The target was the tRNA(Leu) methylase TrmL from Oceanospirillales, possibly a single domain of it: MDIIPVIIYEHFKKPDHMQEEFACIGLTNPKSASNLGSVLRAAGCFGADEVWYHGNRIEYAKKYATDTQLAAERVALVKVESFIEQKPIDVKLVCVELTVGATPLAEFTHPEKALYVFGPEDGSISQEVVSKADAVVYIPTHDCLNLAATANIVLYDRATKRNLVSRSDEQIIDSRDRNNVTKI

The starting design was a 68-residue minibinder: MRLLVIEPPNATPAEARERARLYASPEAQAALREQLASDPELRRLAREGRLRVYEVAPDGELFRVPVR

In silico complex, binder last:
Amino acid sequence: MDIIPVIIYEHFKKPDHMQEEFACIGLTNPKSASNLGSVLRAAGCFGADEVWYHGNRIEYAKKYATDTQLAAERVALVKVESFIEQKPIDVKLVCVELTVGATPLAEFTHPEKALYVFGPEDGSISQEVVSKADAVVYIPTHDCLNLAATANIVLYDRATKRNLVSRSDEQIIDSRDRNNVTKI
Amino acid sequence: MRLLVIEPPNATPAEARERARLYASPEAQAALREQLASDPELRRLAREGRLRVYEVAPDGELFRVPVR
């Protein structure tokens, strides 16, 4: 007992008040490994902390998608059983869904700590989750967007409105393809 | 068998997997599970997002453990 509690206790003894920002993507019963990979790339590019998913449809595709190498080095890909039950209390639940009465994304003020839940490719977020959302937002379009496209737009909007990515020349150079030497 | 790990909120997936390996013994796992079940402060920290509790599968897949 003492070895394990002492190690854990010392490791977590220090207050960590620097965890002010938290962005997590929640995927409802996703189907496509390609969509999942694209969401993970978006999360890495925009600095989201985790990608959660539930459901079992993706498990077969994950096991046989070895050449895709899901980009999980910086962003945890985490299976959950319930968004509601496993969301930390101070994280806001933001459902991204074409629901009557939802807030257009452009008008939305992103909370400091958020779990953004998206519906599956072939359905919607459950009514239980929507009913418990702190906000429901949508992207005005003429037709529905692909899951990964929707996630990219939401994360871009968050990063922009909360100033989460440096706009410096150094950041441009550090983030671009090494062959990109274009000039204005 | 999935291995329980308790991580700070800024831990990377690689760090969580490494801690799982470090505490993989049955004795360490039993102690971790007992402490999580019996320590209200650990559960409070997890509910507040100040700890992340995962299980790590043999293939490295991460599962979030519900904490109430």
């Amino acid at each position: 007992m003492d070895i394990i509690p002492v190690i854990i206790y010392e490791h977590f003894k220090k207050p960590d008040h620097m965890q002010e920002e938290f962005a997590c993507i929640g995927l409802t019963n996703p189907k496509s490994a390609s969509n999942l990979g694209s969401v993970l790339r978006a999360a890495g590019c925009f600095g989201a902390d985790e990608v959660w998913y539930h459901g079992n449809r993706i498990e077969y595709a994950k096991k046989y998608a070895t050449d895709t190498q899901l980009a999980a080095e910086r962003v945890a890909l985490v299976k959950v059983e319930s968004f509601i039950e496993q969301k930390p209390i101070d994280v806001k639940l933001v459902c991204v869904e074409l629901t009557v009465g939802a807030t257009p994304l452009a008008e939305f003020t992103h909370p400091e700590k958020a779990l953004y839940v998206f519906g599956p490719e072939d359905g919607s977020i459950s009514q239980e989750v929507v009913s418990k959302a702190d906000a429901v937002v949508y992207i005005p379009t003429h037709d529905c967007l692909n899951l990964a496209a929707t996630a990219n737009i939401v994360l871009y909007d968050r990063a922009t409105k909360r100033n989460l990515v440096s706009r410096s020349d150094e950041q441009i150079i550090d983030s671009r393809d090494r062959n990109n030497v274009t000039k204005i | 068998m999935r291995l329980l790990v308790i991580e700070p909120p800024n831990a990377t997936p690689a760090e969580a997997r490494e801690r799982a390996r470090l505490y993989a013994s049955p004795e360490a796992q039993a102690a971790l599970r007992e402490q999580l079940a019996s320590d209200p402060e650990l559960r409070r920290l997890a509910r507040e997002g100040r700890l992340r509790v995962y299980e790590v599968a043999p293939d490295g897949e991460l599962f979030r453990v519900p904490v109430r």

The site centered on a target strand running from Ala76 to Lys79, with Glu50 and Trp52 alongside and Glu85, Gln86 and Ile89 further on. The binder's third strand paired with it through backbone hydrogen bonds from Leu62 and Arg64 to target Lys79. Binder Pro13 rested against target residues 73 to 76, while other binder residues met the target's N-terminal stretch.

All structures here were modelled, so every effect on binding is a prediction, not a measurement. Each mutant was built from and compared with the best design so far, called the reference. Swaps always refer to the binder.

## Mutant 1: E7L/P66Q

With E7L/P66Q, predicted affinity was essentially unchanged. Position 7, in the first strand, only grazed target Phe12 as either glutamate or leucine. In the loop after the third strand, Gln66 kept the proline's contact with target Gln86 and added a hydrogen bond to Glu85. The extra bond brought no evident benefit, and neither swap was kept.

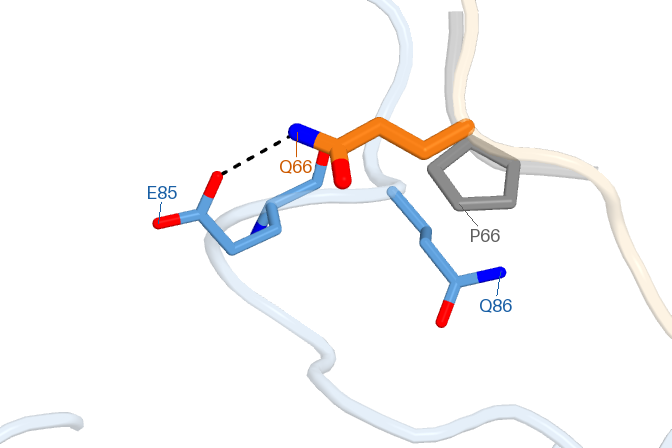
P66Q near target Glu85 and Gln86, with the old side chain gray, the new one orange and the target's residues blue. Throughout, dashed lines are the polar contacts of just the one model drawn; only those that persist from model to model count as bonds in the text.

## Mutant 2: I6G/P8G/P13L

The predicted effect of I6G/P8G/P13L was negative. Binder Ile6 had lain against target Ile8 and Phe12, Pro8 against His11 and Phe12, and Pro13 against residues 73 to 76. The mutant could not be placed reliably, so its new contacts were unknown. Glycines remove nonpolar surface and loosen the backbone, which may have contributed, but the swaps could not be judged separately.

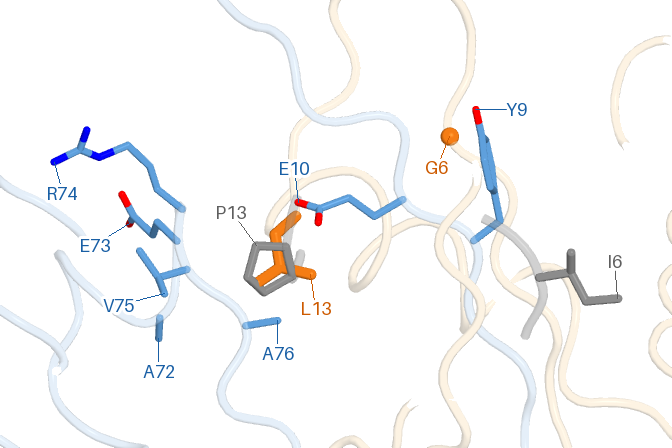
P13L and I6G, shown with target Tyr9, Glu10 and Ala72 through Ala76.

## Mutant 3: R19L/L32M/L62V

R19L/L32M/L62V lowered predicted affinity. In the reference, helical Arg19 had brushed target His11, and helical Leu32 had touched Ile4. Binder Leu62 had covered target Val78 while its backbone bonded to Lys79. Valine is shorter and might have fitted this strand pairing less well, but no dependable binding arrangement emerged to test that idea.

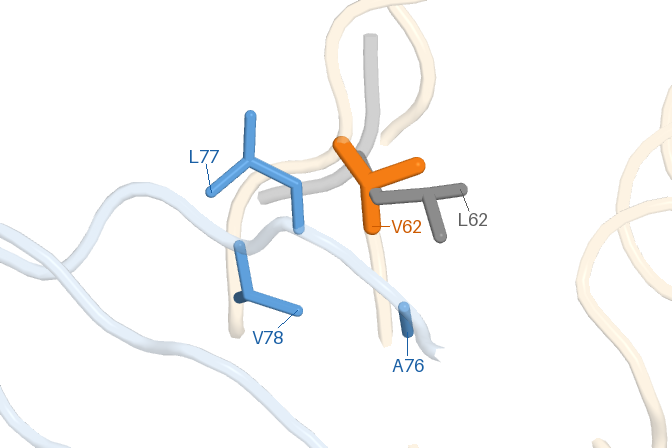
L62V beside target Ala76, Leu77 and Val78.

## Mutant 4: E7L/R52K

The modelled interface improved greatly with E7L/R52K. Leu7 again only skimmed target Phe12. On the second strand, Lys52 retained the arginine's salt bridge to target Glu50 with less surrounding contact. Binder Arg64 meanwhile left target Glu50 and Val78 and gained a hydrogen bond to the backbone of Gln86.

The slimmer lysine may have let Arg64 settle more favorably, although neither swap was tested alone. Both were carried forward into the new reference.

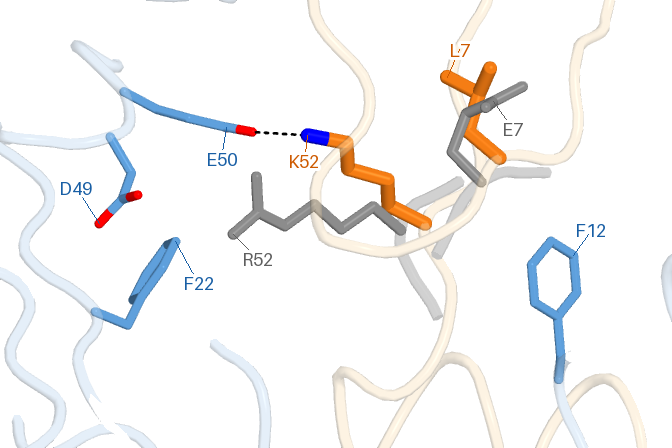
R52K and E7L, shown with target Phe12, Phe22, Asp49 and Glu50.

## Mutant 5: A28L/Y54F/E61L

A28L/Y54F/E61L made the modelled interface deteriorate. Leu28, in the second helix, gained contact with target Ile4. Phe54 stayed on target Val78 but lacked the hydroxyl that had bonded to Glu50, and Leu61 touched target Lys62 without the glutamate's polar interactions.

Binder Tyr23 lost target Ile4, and Arg64 returned to target Glu50 and Val78, giving up Val80 and its new bond to Gln86. That reversal may have mattered, though no single swap could be blamed.

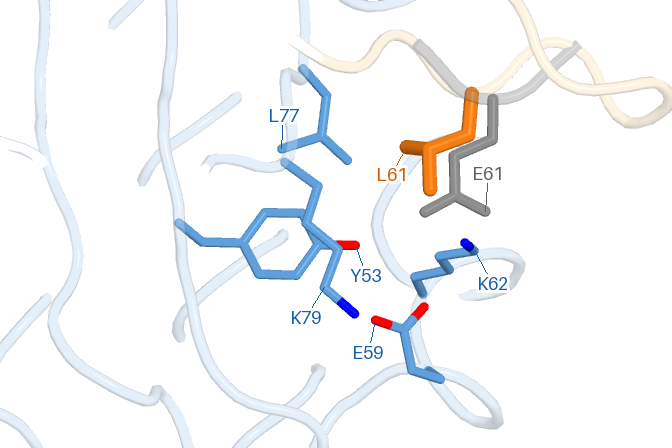
E61L among target Tyr53, Glu59, Lys62, Leu77 and Lys79.

## Mutant 6: E48S/L62N

For E48S/L62N, predicted affinity was much lower. Glu48, in the third helix, had made only glancing contact with target Pro88 and Asp90, whereas Leu62 had been central to the strand pairing. Polar asparagine is a poor partner for target Val78, making it the more plausible cause. This remained an inference, since both swaps came together and the mutant's placement was uncertain.

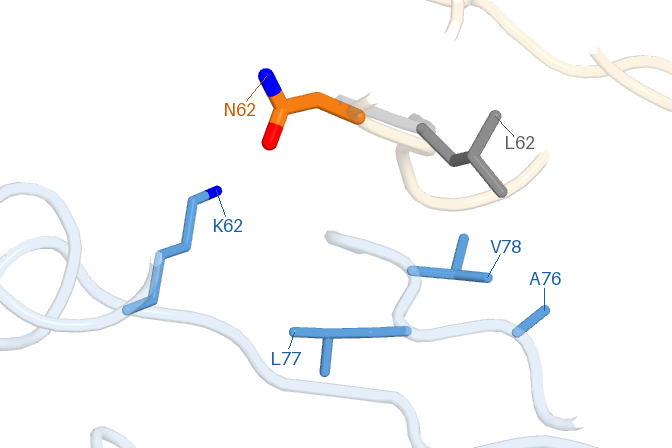
L62N, laid onto the earlier design's pose, with target Lys62, Ala76, Leu77 and Val78.

## Mutant 7: R19L

On its own, R19L had a neutral predicted effect. Arg19 had lightly touched target Ile8, while leucine settled against Phe12 and the binder shifted. Binder Asp59 gained a salt bridge to target Lys63, but binder Tyr23 and Leu51 lost target Ile4 and Phe12, respectively. Gains and losses apparently cancelled, and the reference stood.

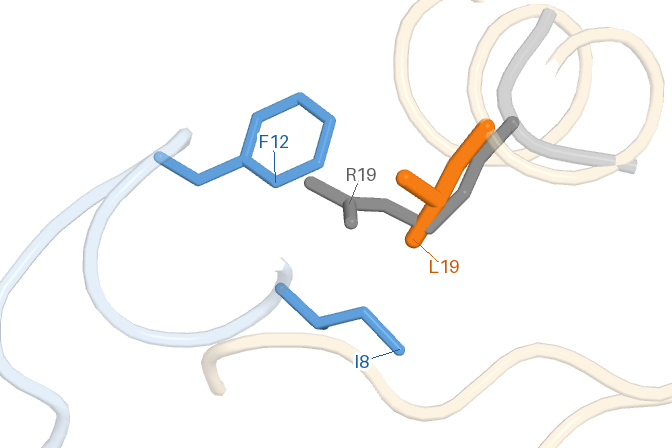
R19L near target Ile8 and Phe12.

## Mutant 8: R47L

The modelled interface held steady with R47L. This third-helix position formed a backbone-to-backbone hydrogen bond with target Ile89 both before and after the swap. Such a bond needs no particular side chain, which probably explained the tolerance. Arg47 was retained.

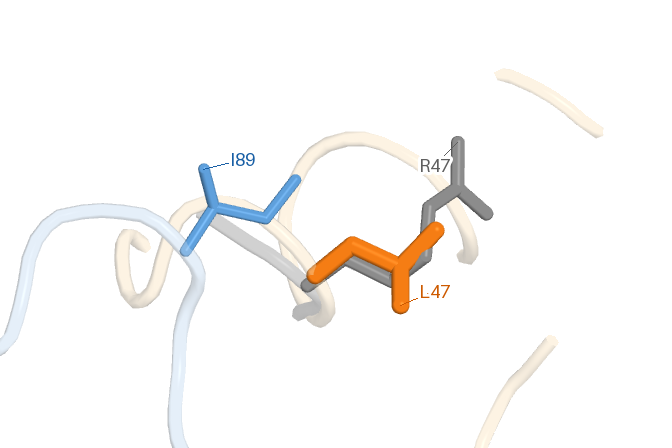
R47L next to target Ile89.

## Mutant 9: R50N

R50N had a strongly negative predicted effect. Binder Arg50, in the loop before the second strand, had only grazed target Phe12 and Lys14, and asparagine similarly grazed Phe12 and Met18. These faint contacts did not explain the loss.

Further away, binder Arg64 again moved back to target Glu50 and Val78 and lost its bond to the Gln86 backbone. As this echoed mutant 5, Arg50 may have helped indirectly by supporting the other arrangement.

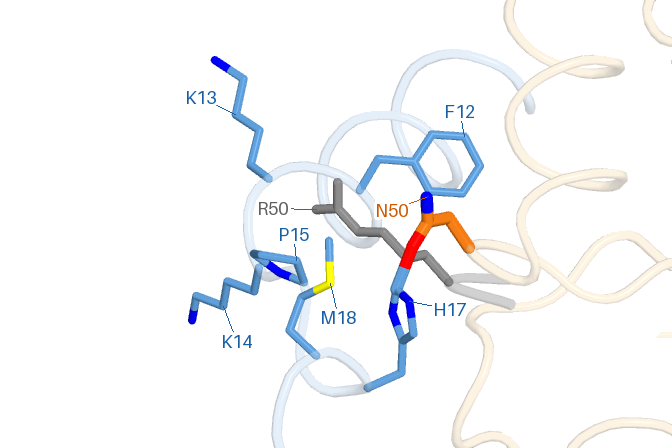
R50N beside target Phe12 through Pro15, His17 and Met18.

## Mutant 10: Q35N/L51M/P66N

Predicted affinity stayed about level after Q35N/L51M/P66N. Helical position 35 remained at the fringe of target Pro5, now also brushing Ile4, and Met51 took over the leucine's nonpolar contact with Phe12. Asn66 kept contact with target Gln86 and hydrogen-bonded to Glu85. As in mutant 1, an amide there came with no net gain, and the swaps were dropped.

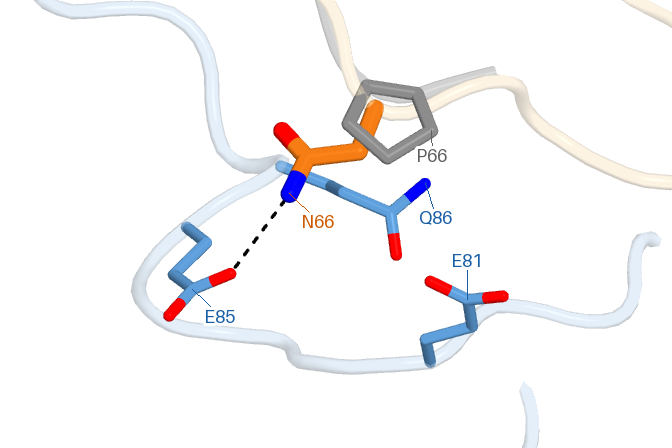
P66N with target Glu81, Glu85 and Gln86.

## Mutant 11: E61S

E61S gave higher predicted affinity. Glu61, on the third strand, had formed a salt bridge with target Lys62 and a hydrogen bond with Tyr53, but it also sat close to the negatively charged Glu59. Serine made just a hydrogen bond to Lys62.

Relief of charge repulsion probably outweighed the lost interactions. Leucine had also removed the charge in mutant 5, but it could not hydrogen-bond and came with other swaps. Ser61 joined the reference.

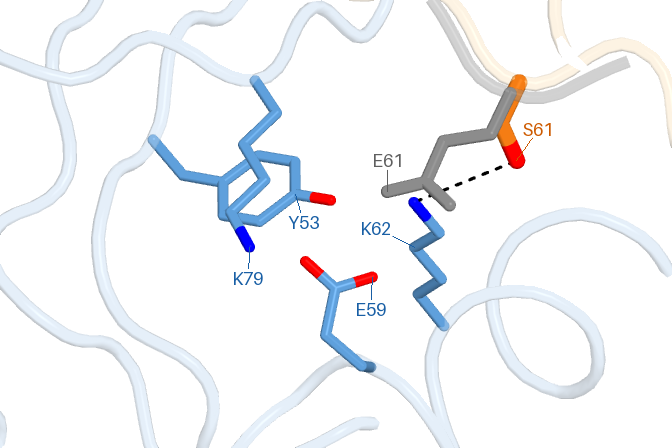
E61S among target Tyr53, Glu59, Lys62 and Lys79.

## Mutant 12: L51V/F63W/R64Q

With L51V/F63W/R64Q, the predicted effect was negative. Val51 still met target Phe12, and Trp63 still lay against Lys79. Gln64 preserved the arginine's contacts with target Trp52 and Val80 and its hydrogen bonds to Lys79 and Gln86. The contacts therefore offered no explanation, though altered side-chain fit or the lost positive charge could have played a part.

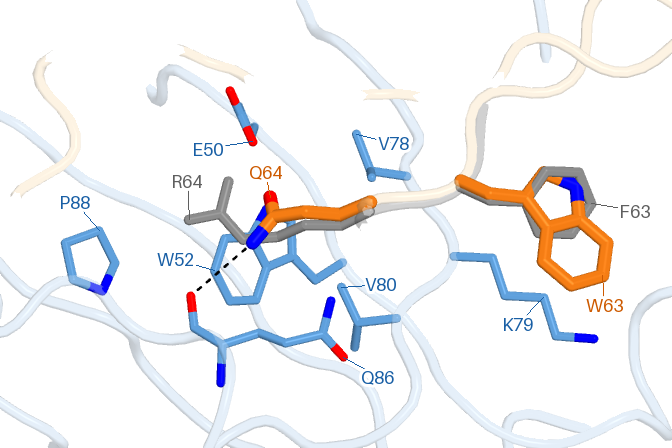
R64Q and F63W, shown with target Glu50, Trp52, Val78 through Val80, Gln86 and Pro88.

## Mutant 13: I6V/A31G/E48Y

I6V/A31G/E48Y left the modelled interface about as good as before. Val6 made firmer contact with target Ile8, position 31 still only skimmed Ile4, and Tyr48 leaned on Ile89. Binder Arg50 gained a salt bridge to target Asp90 but approached the like-charged Lys113. Binder Pro13 lost target Arg74, and Ser61 lost its hydrogen bond. The exchanges seemed to balance, and nothing was kept.

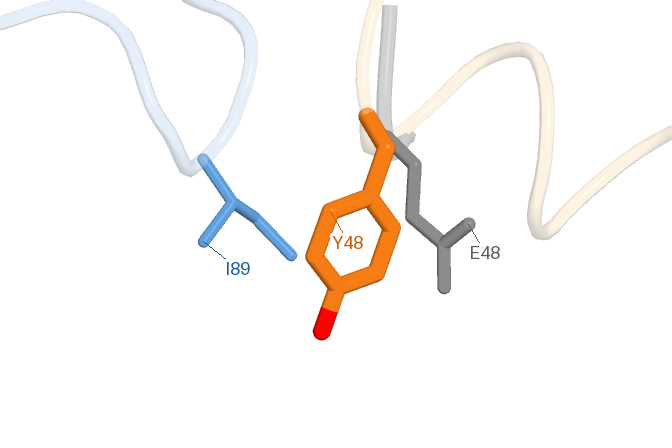
E48Y beside target Ile89.

## Mutant 14: L32M/Y54H/P66R

The modelled interface improved with L32M/Y54H/P66R. Met32 reached target Pro5, where Leu32 had lacked any stable contact. His54 stayed against target Val78 without the tyrosine's hydrogen bond to Glu50, so that bond appeared dispensable. Arg66 kept contact with target Gln86 and formed a salt bridge to Glu85, while binder Pro13 gained contact with target Val75.

A positive charge may have suited Glu85 better than the earlier amides, but the credit could not be divided. All three swaps entered the reference.

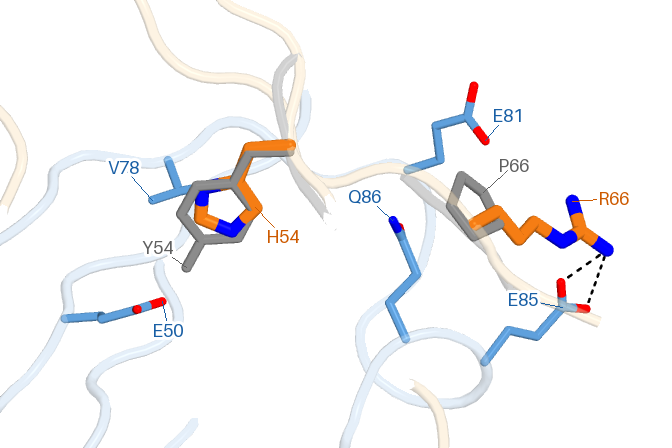
P66R and Y54H, shown with target Glu50, Val78, Glu81, Glu85 and Gln86.

## Mutant 15: T12S/G49F

Predicted affinity fell sharply with T12S/G49F. Loop position 12 had no lasting target contact in either form. Gly49 had just brushed target Pro88, whereas phenylalanine pressed against Pro88 and Phe22. Binder Arg66 drew closer to target Glu85, and Pro13 lost Val75.

Glycine permits backbone angles that other residues resist, so the large ring may have strained the loop after the third helix. An effect of Ser12 could not be excluded.

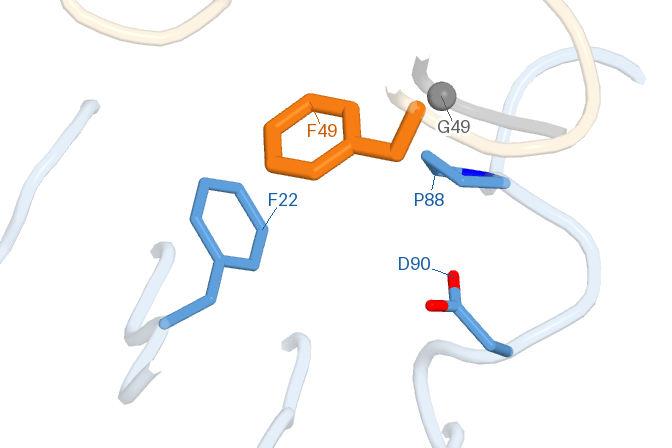
G49F with target Phe22, Pro88 and Asp90.

## Mutant 16: E48R/L62F/R64Y

Under E48R/L62F/R64Y, the modelled interface deteriorated markedly. Arg48 formed a salt bridge with target Asp90, Phe62 added Ala76 to its Val78 contact, and Tyr64 added close contact with Gln86. The backbone bonds to target Lys79 survived, while binder Arg66 moved off target Gln86 toward Glu85.

These mostly favorable-looking contacts did not account for the result. Two aromatic rings may have crowded the paired strands, but neither was tested alone.

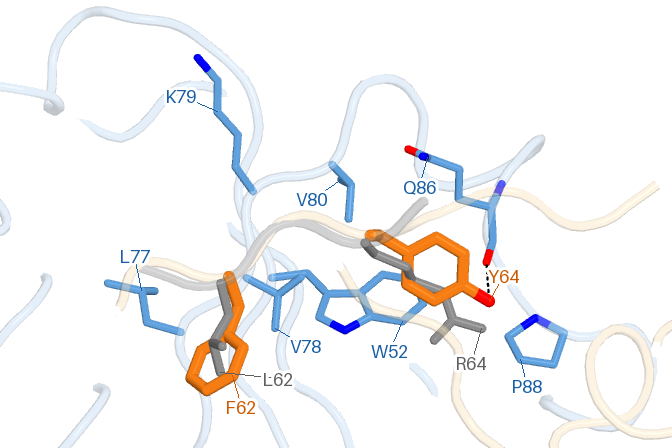
R64Y and L62F, shown with target Trp52, Leu77 through Val80, Gln86 and Pro88.

## Mutant 17: K52N/F63M

K52N/F63M led to lower predicted affinity. Asn52 replaced the lysine's salt bridge to target Glu50 with an uncharged hydrogen bond. Met63 lay against target Lys79 as phenylalanine had, and binder Pro13 lost target Glu73. Losing the charge pair was a plausible cause, though the methionine may also have contributed.

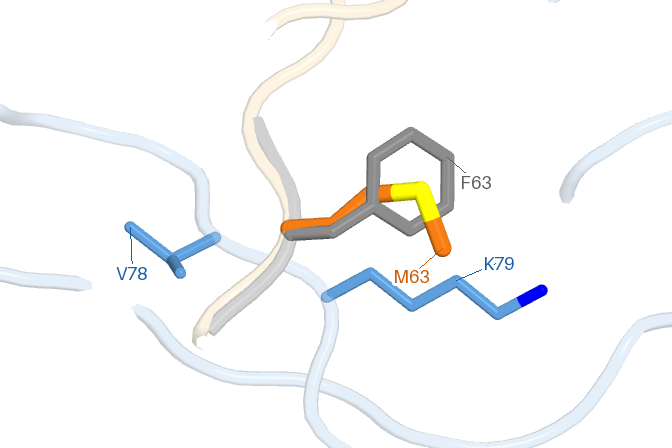
F63M beside target Val78 and Lys79.

## The resulting design

The best design was mutant 14, carrying E7L/L32M/R52K/Y54H/E61S/P66R. Its interface was modelled with confidence, and its predicted affinity was much higher than that of the starting design.

Its sequence was: MRLLVILPPNATPAEARERARLYASPEAQAAMREQLASDPELRRLAREGRLKVHEVAPDGSLFRVRVR

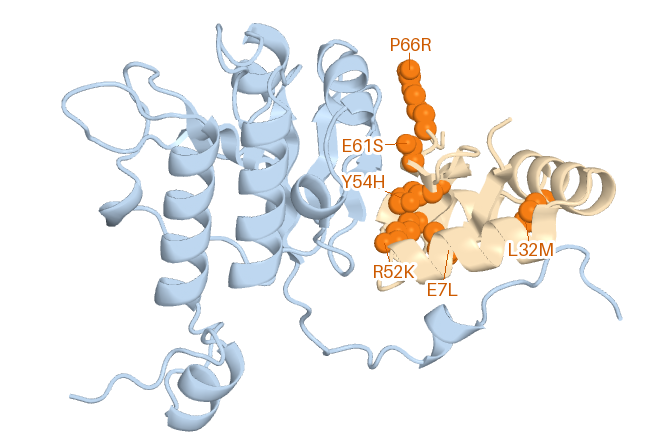
The whole final complex, with the target pale blue, the binder pale orange and side chains that differ from the start as orange spheres.

## What the target wants

The predictions favored a binder strand paired with target Lys79, with Leu62 over target Val78, Phe63 along Lys79, and Arg64 lying on Trp52 and Val80 while bonding to Gln86. Every mutant that altered these binder residues fared worse, although each carried several swaps. Binder Pro13 on target residues 73 to 76, Met32 and Gln35 on Pro5, His54 on Val78 and the backbone of residue 47 at Ile89 completed the interface.

Around this core, the models favored positive side chains facing target acids, namely Lys52 at Glu50 and Arg66 at Glu85, though both arrived with other swaps. Single swaps gave firmer support for a small, neutral, polar residue at binder position 61 and for keeping Arg50, while positions 19 and 47 tolerated leucine.

The predictions argued against an acid near target Glu59 and, more tentatively, against bulk at binder Gly49, glycines at positions 6 and 8, and aromatic rings at 62 and 64. Extra contacts alone did not reliably raise predicted affinity, and the models favored complementary charges around an undisturbed strand pairing.